# A Helical Minibinder for an Azospirillum Discoidin Domain-Containing Protein

The starting design is a 93-residue minibinder that rests three of its helices against a discoidin domain-containing protein from Azospirillum. All structures and binding outcomes described here are computed rather than measured.

Target sequence, possibly a single domain of the protein: MLGFDEMMMGASMTTDAQYWRLFFSGAPYEGASGYVELFEVEFFTTADASGANENSSIYAITASSAYSGFPASNAIDGNTSTTWSTADNSASNSWIAVDFNTLIGSPTRTIRAVAIYPKTTRISPTTYLEASTDNATWLRVATLSPASTQVRQVFTNLQ

Starting design: QEEEELTESDEAFLNQLQSPKVAQKRFKKAQKALKEIKKREKEAKKSGDEAALEEVAEFKKRARKHLRLLEKFFKAKGDEEMAAQVREALKQV

Predicted complex (target, then binder):
Amino acid sequence: MLGFDEMMMGASMTTDAQYWRLFFSGAPYEGASGYVELFEVEFFTTADASGANENSSIYAITASSAYSGFPASNAIDGNTSTTWSTADNSASNSWIAVDFNTLIGSPTRTIRAVAIYPKTTRISPTTYLEASTDNATWLRVATLSPASTQVRQVFTNLQ
Amino acid sequence: QEEEELTESDEAFLNQLQSPKVAQKRFKKAQKALKEIKKREKEAKKSGDEAALEEVAEFKKRARKHLRLLEKFFKAKGDEEMAAQVREALKQV
Repeated sequence: MLGFDEMMMGASMTTDAQYWRLFFSGAPYEGASGYVELFEVEFFTTADASGANENSSIYAITASSAYSGFPASNAIDGNTSTTWSTADNSASNSWIAVDFNTLIGSPTRTIRAVAIYPKTTRISPTTYLEASTDNATWLRVATLSPASTQVRQVFTNLQ
Repeated sequence: QEEEELTESDEAFLNQLQSPKVAQKRFKKAQKALKEIKKREKEAKKSGDEAALEEVAEFKKRARKHLRLLEKFFKAKGDEEMAAQVREALKQV
């Protein structure tokens, strides 16, 4: 006699925004004097990361810092032989952010999954997916727990 | 905002161009987008679709910005032929 209200709340609030970022909270696995270094990041509007990612719709990519020769754009160039890396002593609370202001169509995306391909030990064990309408104030959408392994890691059903 | 002030995203867009081949690929993408924008404008005017006309105006604004940045890149690289082609495309937006 306890089956009250089995109707799920049918609406989940999803965030649709022009700006998205990964925020690498604290230090990477290798420590605060190390680096965050990524071969690739991918953004998906599908919850299961099926289909094409949204990277071809990115107008611009920026980061909190970049080691010379390892710019943020290496993380979305589709070339897993290139990386983005934070600069010296800049890995703690670092980030990489994208602007979806494409030429035609919606300038916003509802990001529901991401893939991250990090260099071993060069990612933060606590990573946030965040969204912004103005590239200044950020809303935390999801918390990720990347592993310290150099493989493509997929995080699904983030919203 | 001043006419020539670049946003952080605009600076990042310029930095991503890296080489003339990447910039030429971006220009071809922009030219393809311009053809689609003109098509949508013609259809919206024919049907009297006010919402579609507003979308077209926004797409034109984005296209003008992208083309101005591409022209800036080609001029900085001394590629006057490509800069002239971009300028001609810009006149048509």

Helix 1 of the binder lies across the target's strands. Its S9, D10 and F13 gather around target Y59, with S9 also hydrogen bonding to target D99, and its Q16 bonds to the backbone of target I61. From helix 2, binder R26 and K29 bond to the target backbone at Y59 and S56, respectively.

Helices 2 and 3 meet a target loop that presents the hydrophobic pair L103 and I104. Binder A33, E36, I37, R40 and F59 pack around this pair, while R62 hydrogen bonds to the loop. Binder H66 spans the two regions, touching target Y59 and L103. Each variant is made from the best design so far, called the template.

## The hydrophobic loop and its neighbouring strand

The F13I/A33V/R40M/K65H variant is set against the template, and its predicted binding is far inferior. In the template, binder F13 lies against target Y59, which K65 only grazes, while A33 and R40 meet target L103 and I104. The variant cannot be placed reliably. Losing an aromatic ring or crowding the loop with valine could be responsible, but the edits cannot be separated.

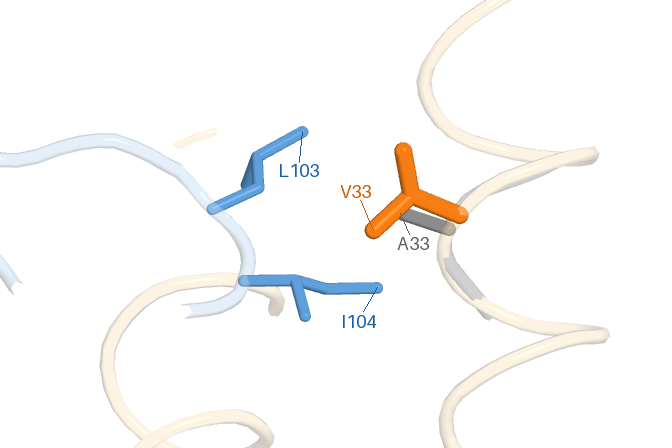
A33V is overlaid on the template's pose near target L103 and I104, with the old side chain gray, the new one orange and target residues blue. Here and below, any dashes link polar atoms that lie close in one sampled model; the text follows the consensus of the predictions, so the two can differ.

According to the prediction, Q16V/A30F/F59I/H66F binds far worse than the template. No dependable pose emerges. Valine cannot reproduce the hydrogen bond from binder Q16 to target I61, and the other edits all reshape the surface facing target L103 and I104.

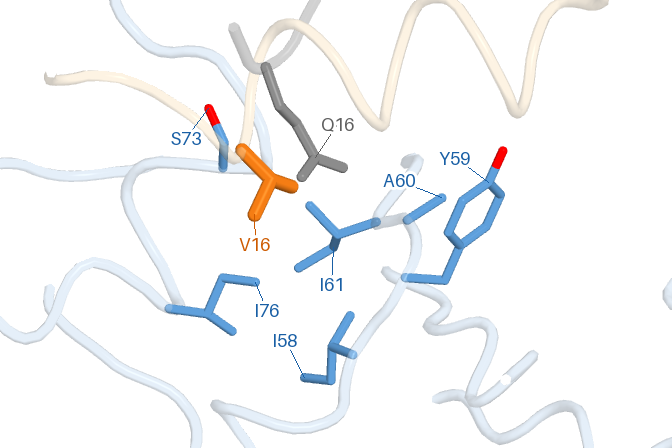
Q16V is shown with target I58 through I61, S73 and I76.

Carrying S9K/A30N/A33Y/R40K, the binder is greatly impaired in predicted binding. Its position on the target is uncertain. The small binder residues S9, beside target D99, and A30 and A33, beside target L103, all grow, so crowding is a plausible cause.

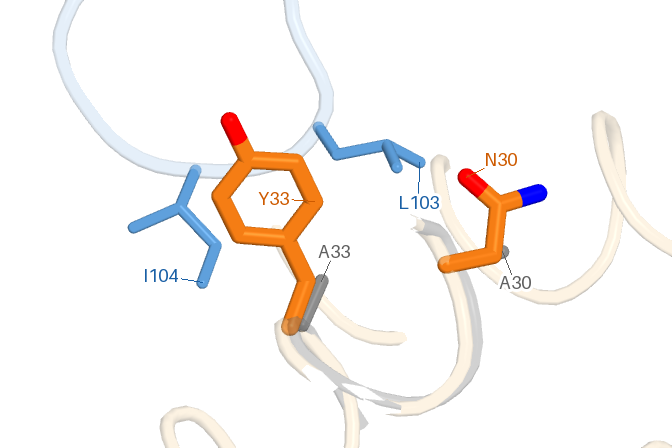
A33Y and A30N are overlaid on the template's pose beside target L103 and I104.

D10A/Q16Y/Q24E/K77Q is expected to weaken the complex severely. The model finds no settled arrangement. Binder Q24 and K77 have no lasting target contact, so suspicion falls on replacing D10 and Q16, which hydrogen bond to target Y59 and I61.

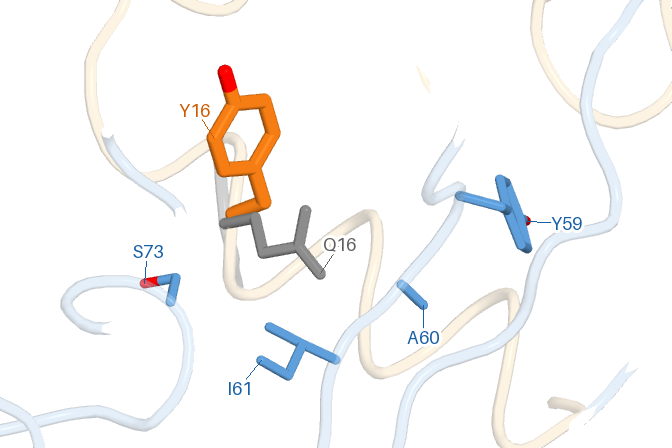
Q16Y is overlaid on the template's pose near target Y59, A60, I61 and S73.

The H66M variant is built from the template and is predicted to be the stronger binder. Like histidine, the methionine packs against target Y59 and L103. Its flexible, nonpolar chain may fit better between the ring and the leucine, although the contacts themselves show no gain, and binder R62 loses its hydrogen bond to target N101. H66M is carried forward.

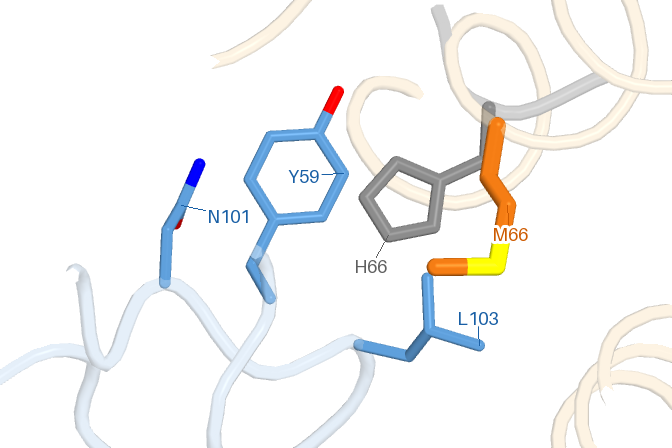
H66M is shown with target Y59, N101 and L103.

## Polar contacts along the strands and loop

Set against the new template, S9V/A30H/R40H/K65R shows far inferior computed binding. Binder V9 still touches target Y59 but has no hydroxyl to bond with target D99. The new histidines pack against target L103 and I104, yet binder A33 and E36 lose their packing with I104, and R65 makes no steady contact. The added packing apparently does not repay these losses.

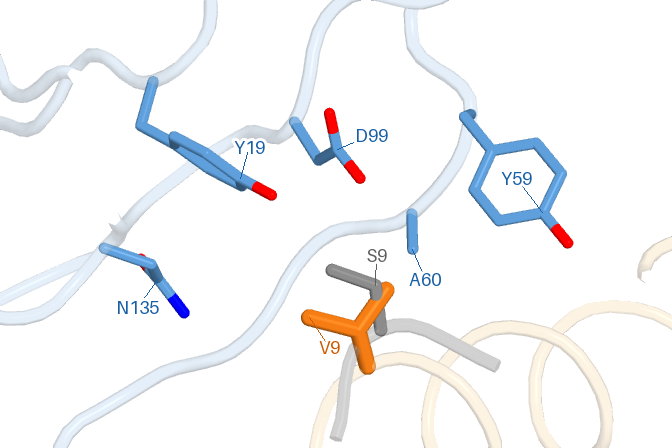
S9V is shown with target Y19, Y59, A60, D99 and N135.

The prediction has E8L/A12G/Q16W/M66W binding far worse than the template. There is no trustworthy pose to inspect. Bulky tryptophans replace binder Q16, near target I61, and M66, near target Y59 and L103, while glycine may destabilize helix 1. Any of these could contribute.

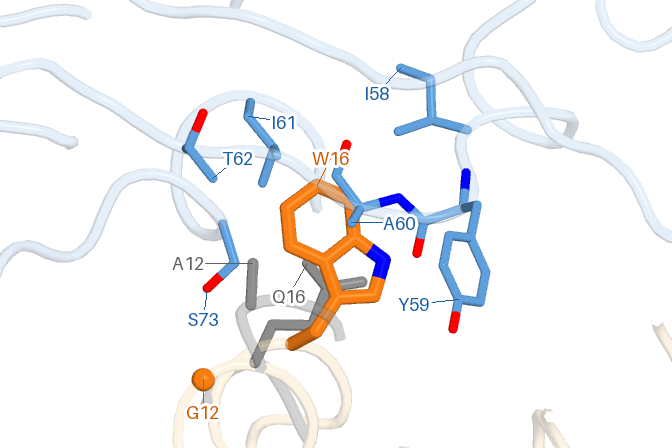
Q16W and A12G are overlaid on the template's pose along target I58 through T62 and S73.

With R62K, the binder is impaired in predicted binding. Arginine bonds to the target backbone at T102 and G105 and packs against L103 and P107. Lysine keeps the T102 and L103 contacts and adds a bond to target N101, but gives up G105 and P107. Arginine's broad guanidinium group probably spans this loop better than a single amino group does.

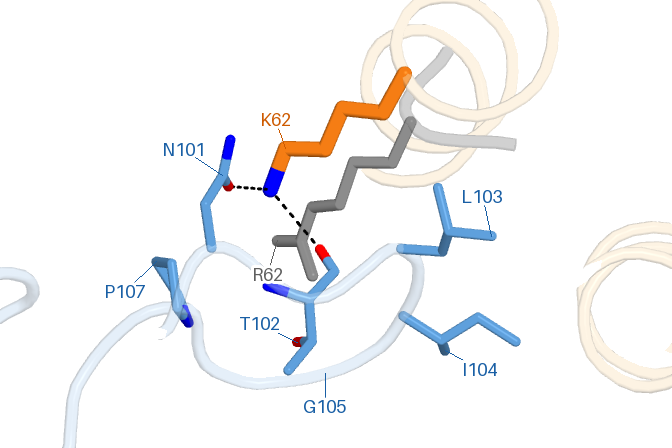
R62K is shown with target N101 through G105 and P107.

Note that S9F/E36F/F59L/R62L is expected to weaken the complex greatly. The variant has no well-defined placement. It removes the side chains through which binder S9 and R62 hydrogen bond to target D99 and the loop backbone, and it alters the packing around target I104. Hydrophobic replacements cannot supply those bonds.

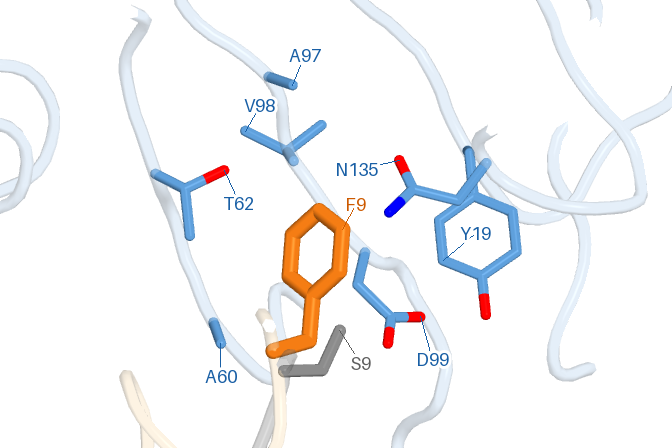
S9F is shown among target residues including Y19, A60, T62 and D99.

Built from the template, D10S is much the weaker binder in the model. Aspartate hydrogen bonds to target Y59, whereas the shorter serine scarcely reaches it, and neighbouring binder S9 loses its packing against target D99. This single edit suggests that the carboxylate helps seat this part of helix 1.

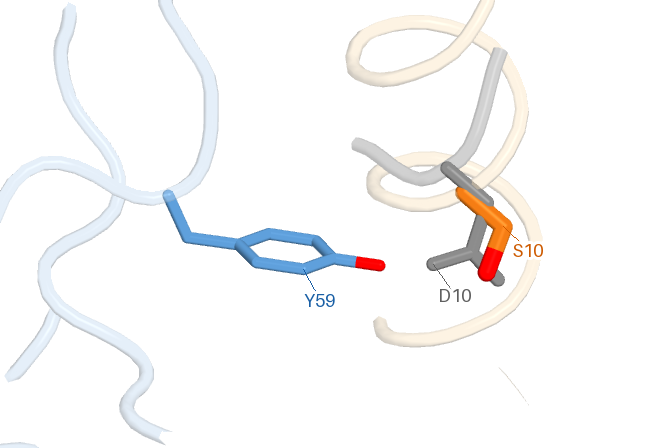
D10S is shown beside target Y59.

## The loop backbone and the surroundings of target I104

When Q18K/K38L/F59Y/M66R is set against the template, its predicted binding is superior. The binder's new Y59 keeps the ring's packing against target I104 and G105 and adds a hydrogen bond to the G105 backbone. Binder R66 still packs against target Y59 and L103 and also bonds to the backbone of target N101. Binder K18 and L38 make no steady target contact.

The likeliest explanation is that positions 59 and 66 of the binder gain polar contacts without sacrificing packing, although no edit is tested alone. All four edits enter the template.

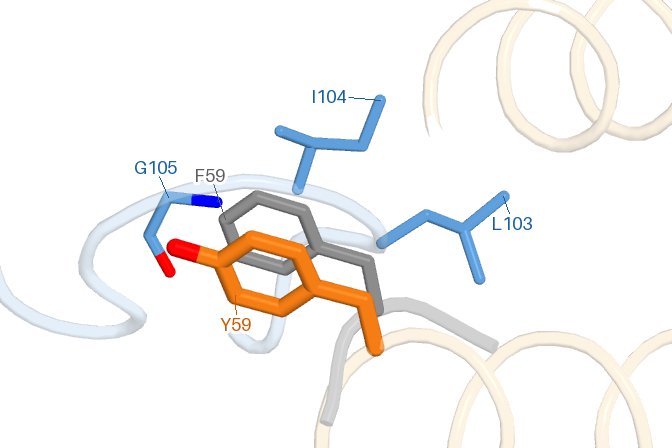
Binder F59Y is shown with target L103, I104 and G105.

According to the prediction, E36M binds far worse than this template. Binder E36 packs against target I104, so methionine might seem a natural substitute, yet the variant cannot be docked with confidence. The contacts do not explain a loss this large.

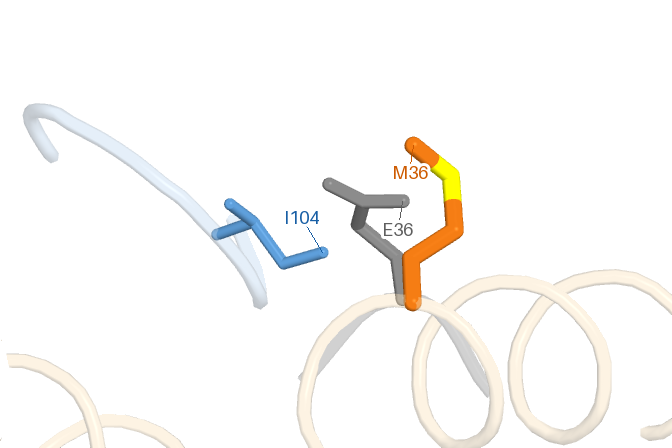
E36M is overlaid on the template's pose beside target I104.

Carrying E8V/D10Y/R62Q/A63D, the binder is severely impaired in modelled binding. Its pose is unresolved. It replaces binder D10 and R62, both already sensitive to single edits, and puts a negative charge near the hydrophobic target L103.

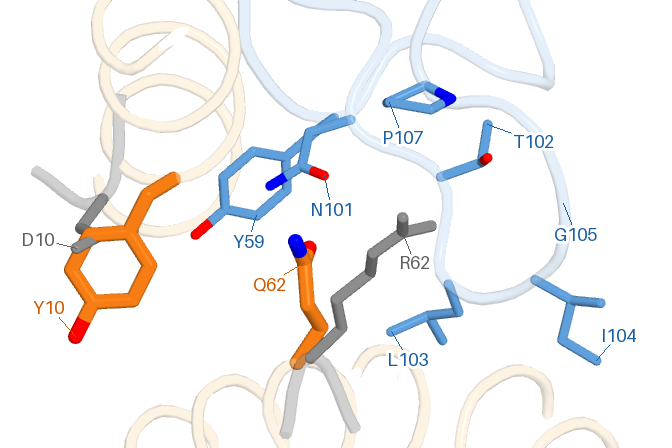
R62Q and D10Y are overlaid on the template's pose with target Y59, N101 through G105 and P107.

A12V/R26K/I37R/R66K is expected to weaken the complex sharply. No reliable geometry results. The lysines may fail to reproduce the bonds from binder R26 and R66 to the target backbone at Y59 and N101, while I37R brings a charge to the nonpolar contact with target I104.

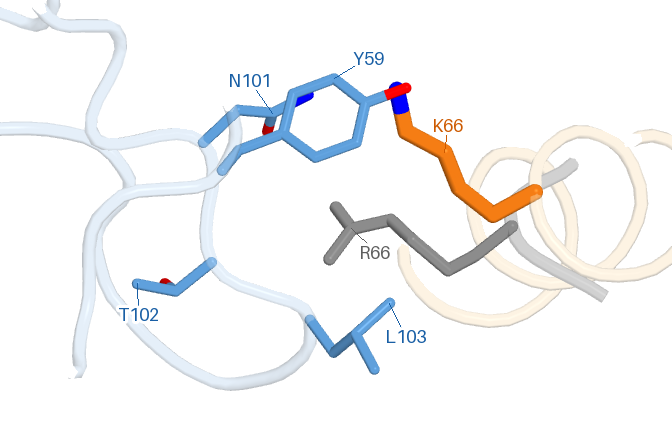
R66K is overlaid on the template's pose near target Y59, N101, T102 and L103.

## Helix 4 and the strand-facing side of helix 1

The V86A variant, built from the template, is predicted to bind about as strongly. Neither valine nor alanine at this helix 4 position makes steady contact with the target, which fits the neutral result. The edit is not kept.

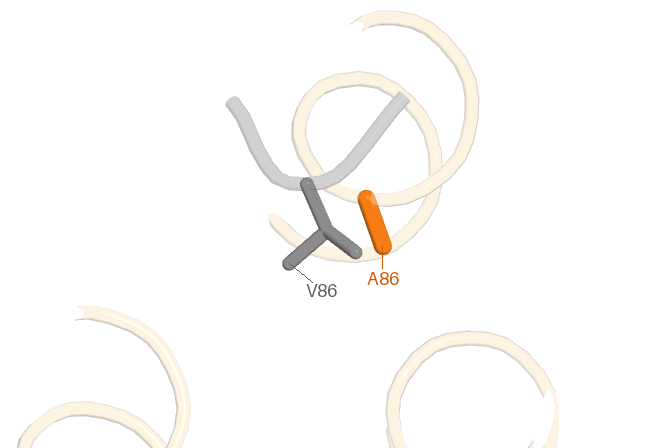
V86A is shown with no target residue close enough to draw.

Compared with the template, S9V/A33Y/E36L/R40W is far inferior in predicted binding. The binder shifts on the target. Its Y33 packs against target L103 but lacks alanine's contact with I104, and its V9, L36 and W40 find no steady partners. Tyrosine may be too large for the original seating, though the other edits could also drive the shift.

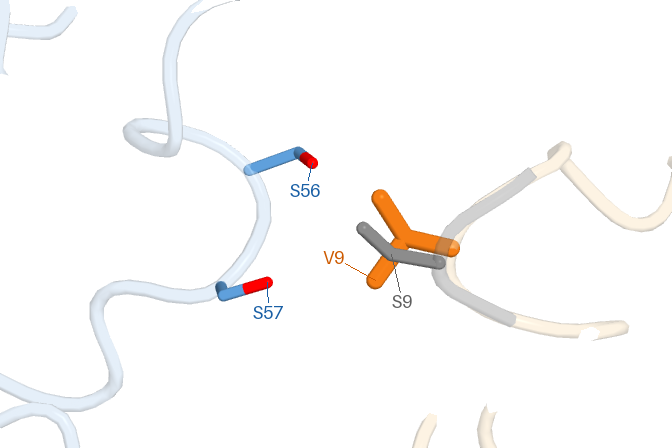
S9V is shown near target S56 and S57, with the template overlaid on the variant's pose.

By the prediction, Q16M binds about as well as the template. Methionine gives up the backbone bond to target I61 but packs against target A60, I61 and S73. Elsewhere, binder K18 gains a hydrogen bond to target N74, and binder R26 loses its bond to target Y59. Gains and losses appear to cancel, and the template retains Q16.

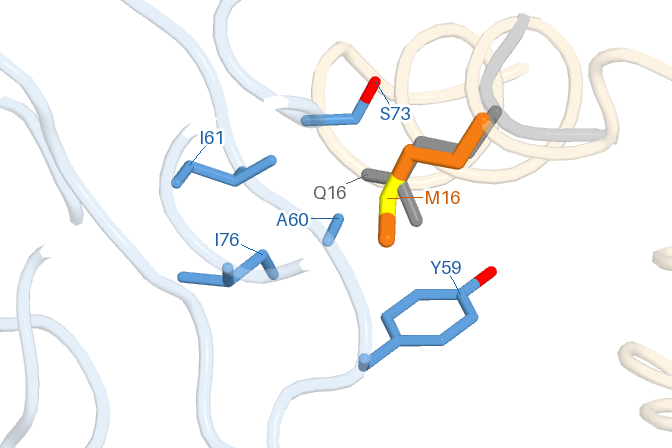
Q16M is shown with target Y59, A60, I61, S73 and I76.

With E8R/R62A/A63V/R66A, the binder is greatly impaired in computed binding. It adopts no convincing pose. Binder E8 and A63 only brush the target, so the likelier cause is trimming R62 and R66 to alanine, which removes the groups that bond to the loop backbone and much of the surface available to target L103.

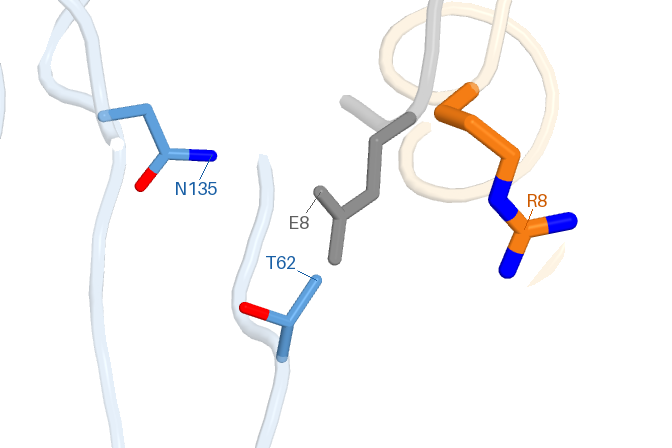
E8R is overlaid on the template's pose near target T62 and N135.

## The interface as a whole

The best design carries Q18K/K38L/F59Y/H66R relative to the start. It is predicted to bind better than the starting design, and its interface is modelled with confidence.

Final design: QEEEELTESDEAFLNQLKSPKVAQKRFKKAQKALKEILKREKEAKKSGDEAALEEVAEYKKRARKRLRLLEKFFKAKGDEEMAAQVREALKQV

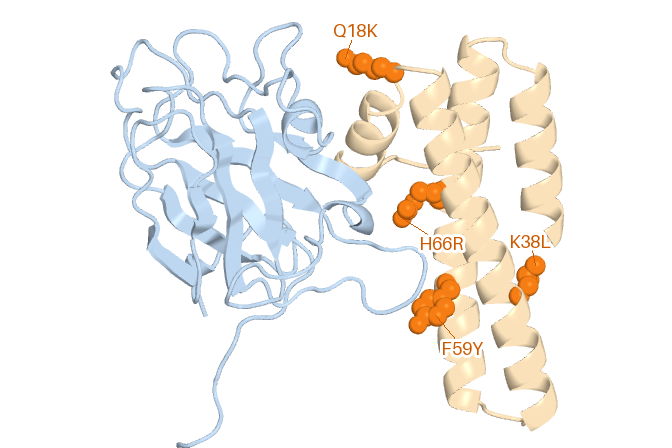
The final complex has the target in pale blue and the binder in pale orange, with side chains that differ from the start as orange spheres.

At the target's loop, the predictions favor side chains that combine packing with backbone hydrogen bonds. On the binder, these are tyrosine at 59 and arginine at 62 and 66. Arginine outperforms lysine at 62 in a direct comparison, whereas the support for binder Y59 and R66 comes from a combined variant. Binder A33, E36 and I37 complete the surface around target L103 and I104, with glutamate strongly preferred to methionine at 36.

At the strands, the predictions favor binder D10 as a hydrogen-bonding partner for target Y59. A small hydroxyl-bearing residue at binder position 9 and an aromatic ring at 13 also seem worth keeping, though both are changed only alongside other edits. Position 16 accepts glutamine or methionine, and binder R26 and K29 add bonds to the target backbone.

The predictions disfavor shortening binder D10, replacing E36 or R62, and combinations that enlarge the small residues at 9, 30 and 33. Despite the target's exposed nonpolar side chains, they favor preserving the existing packing and adding hydrogen bonds to the loop backbone over making the interface broadly more hydrophobic.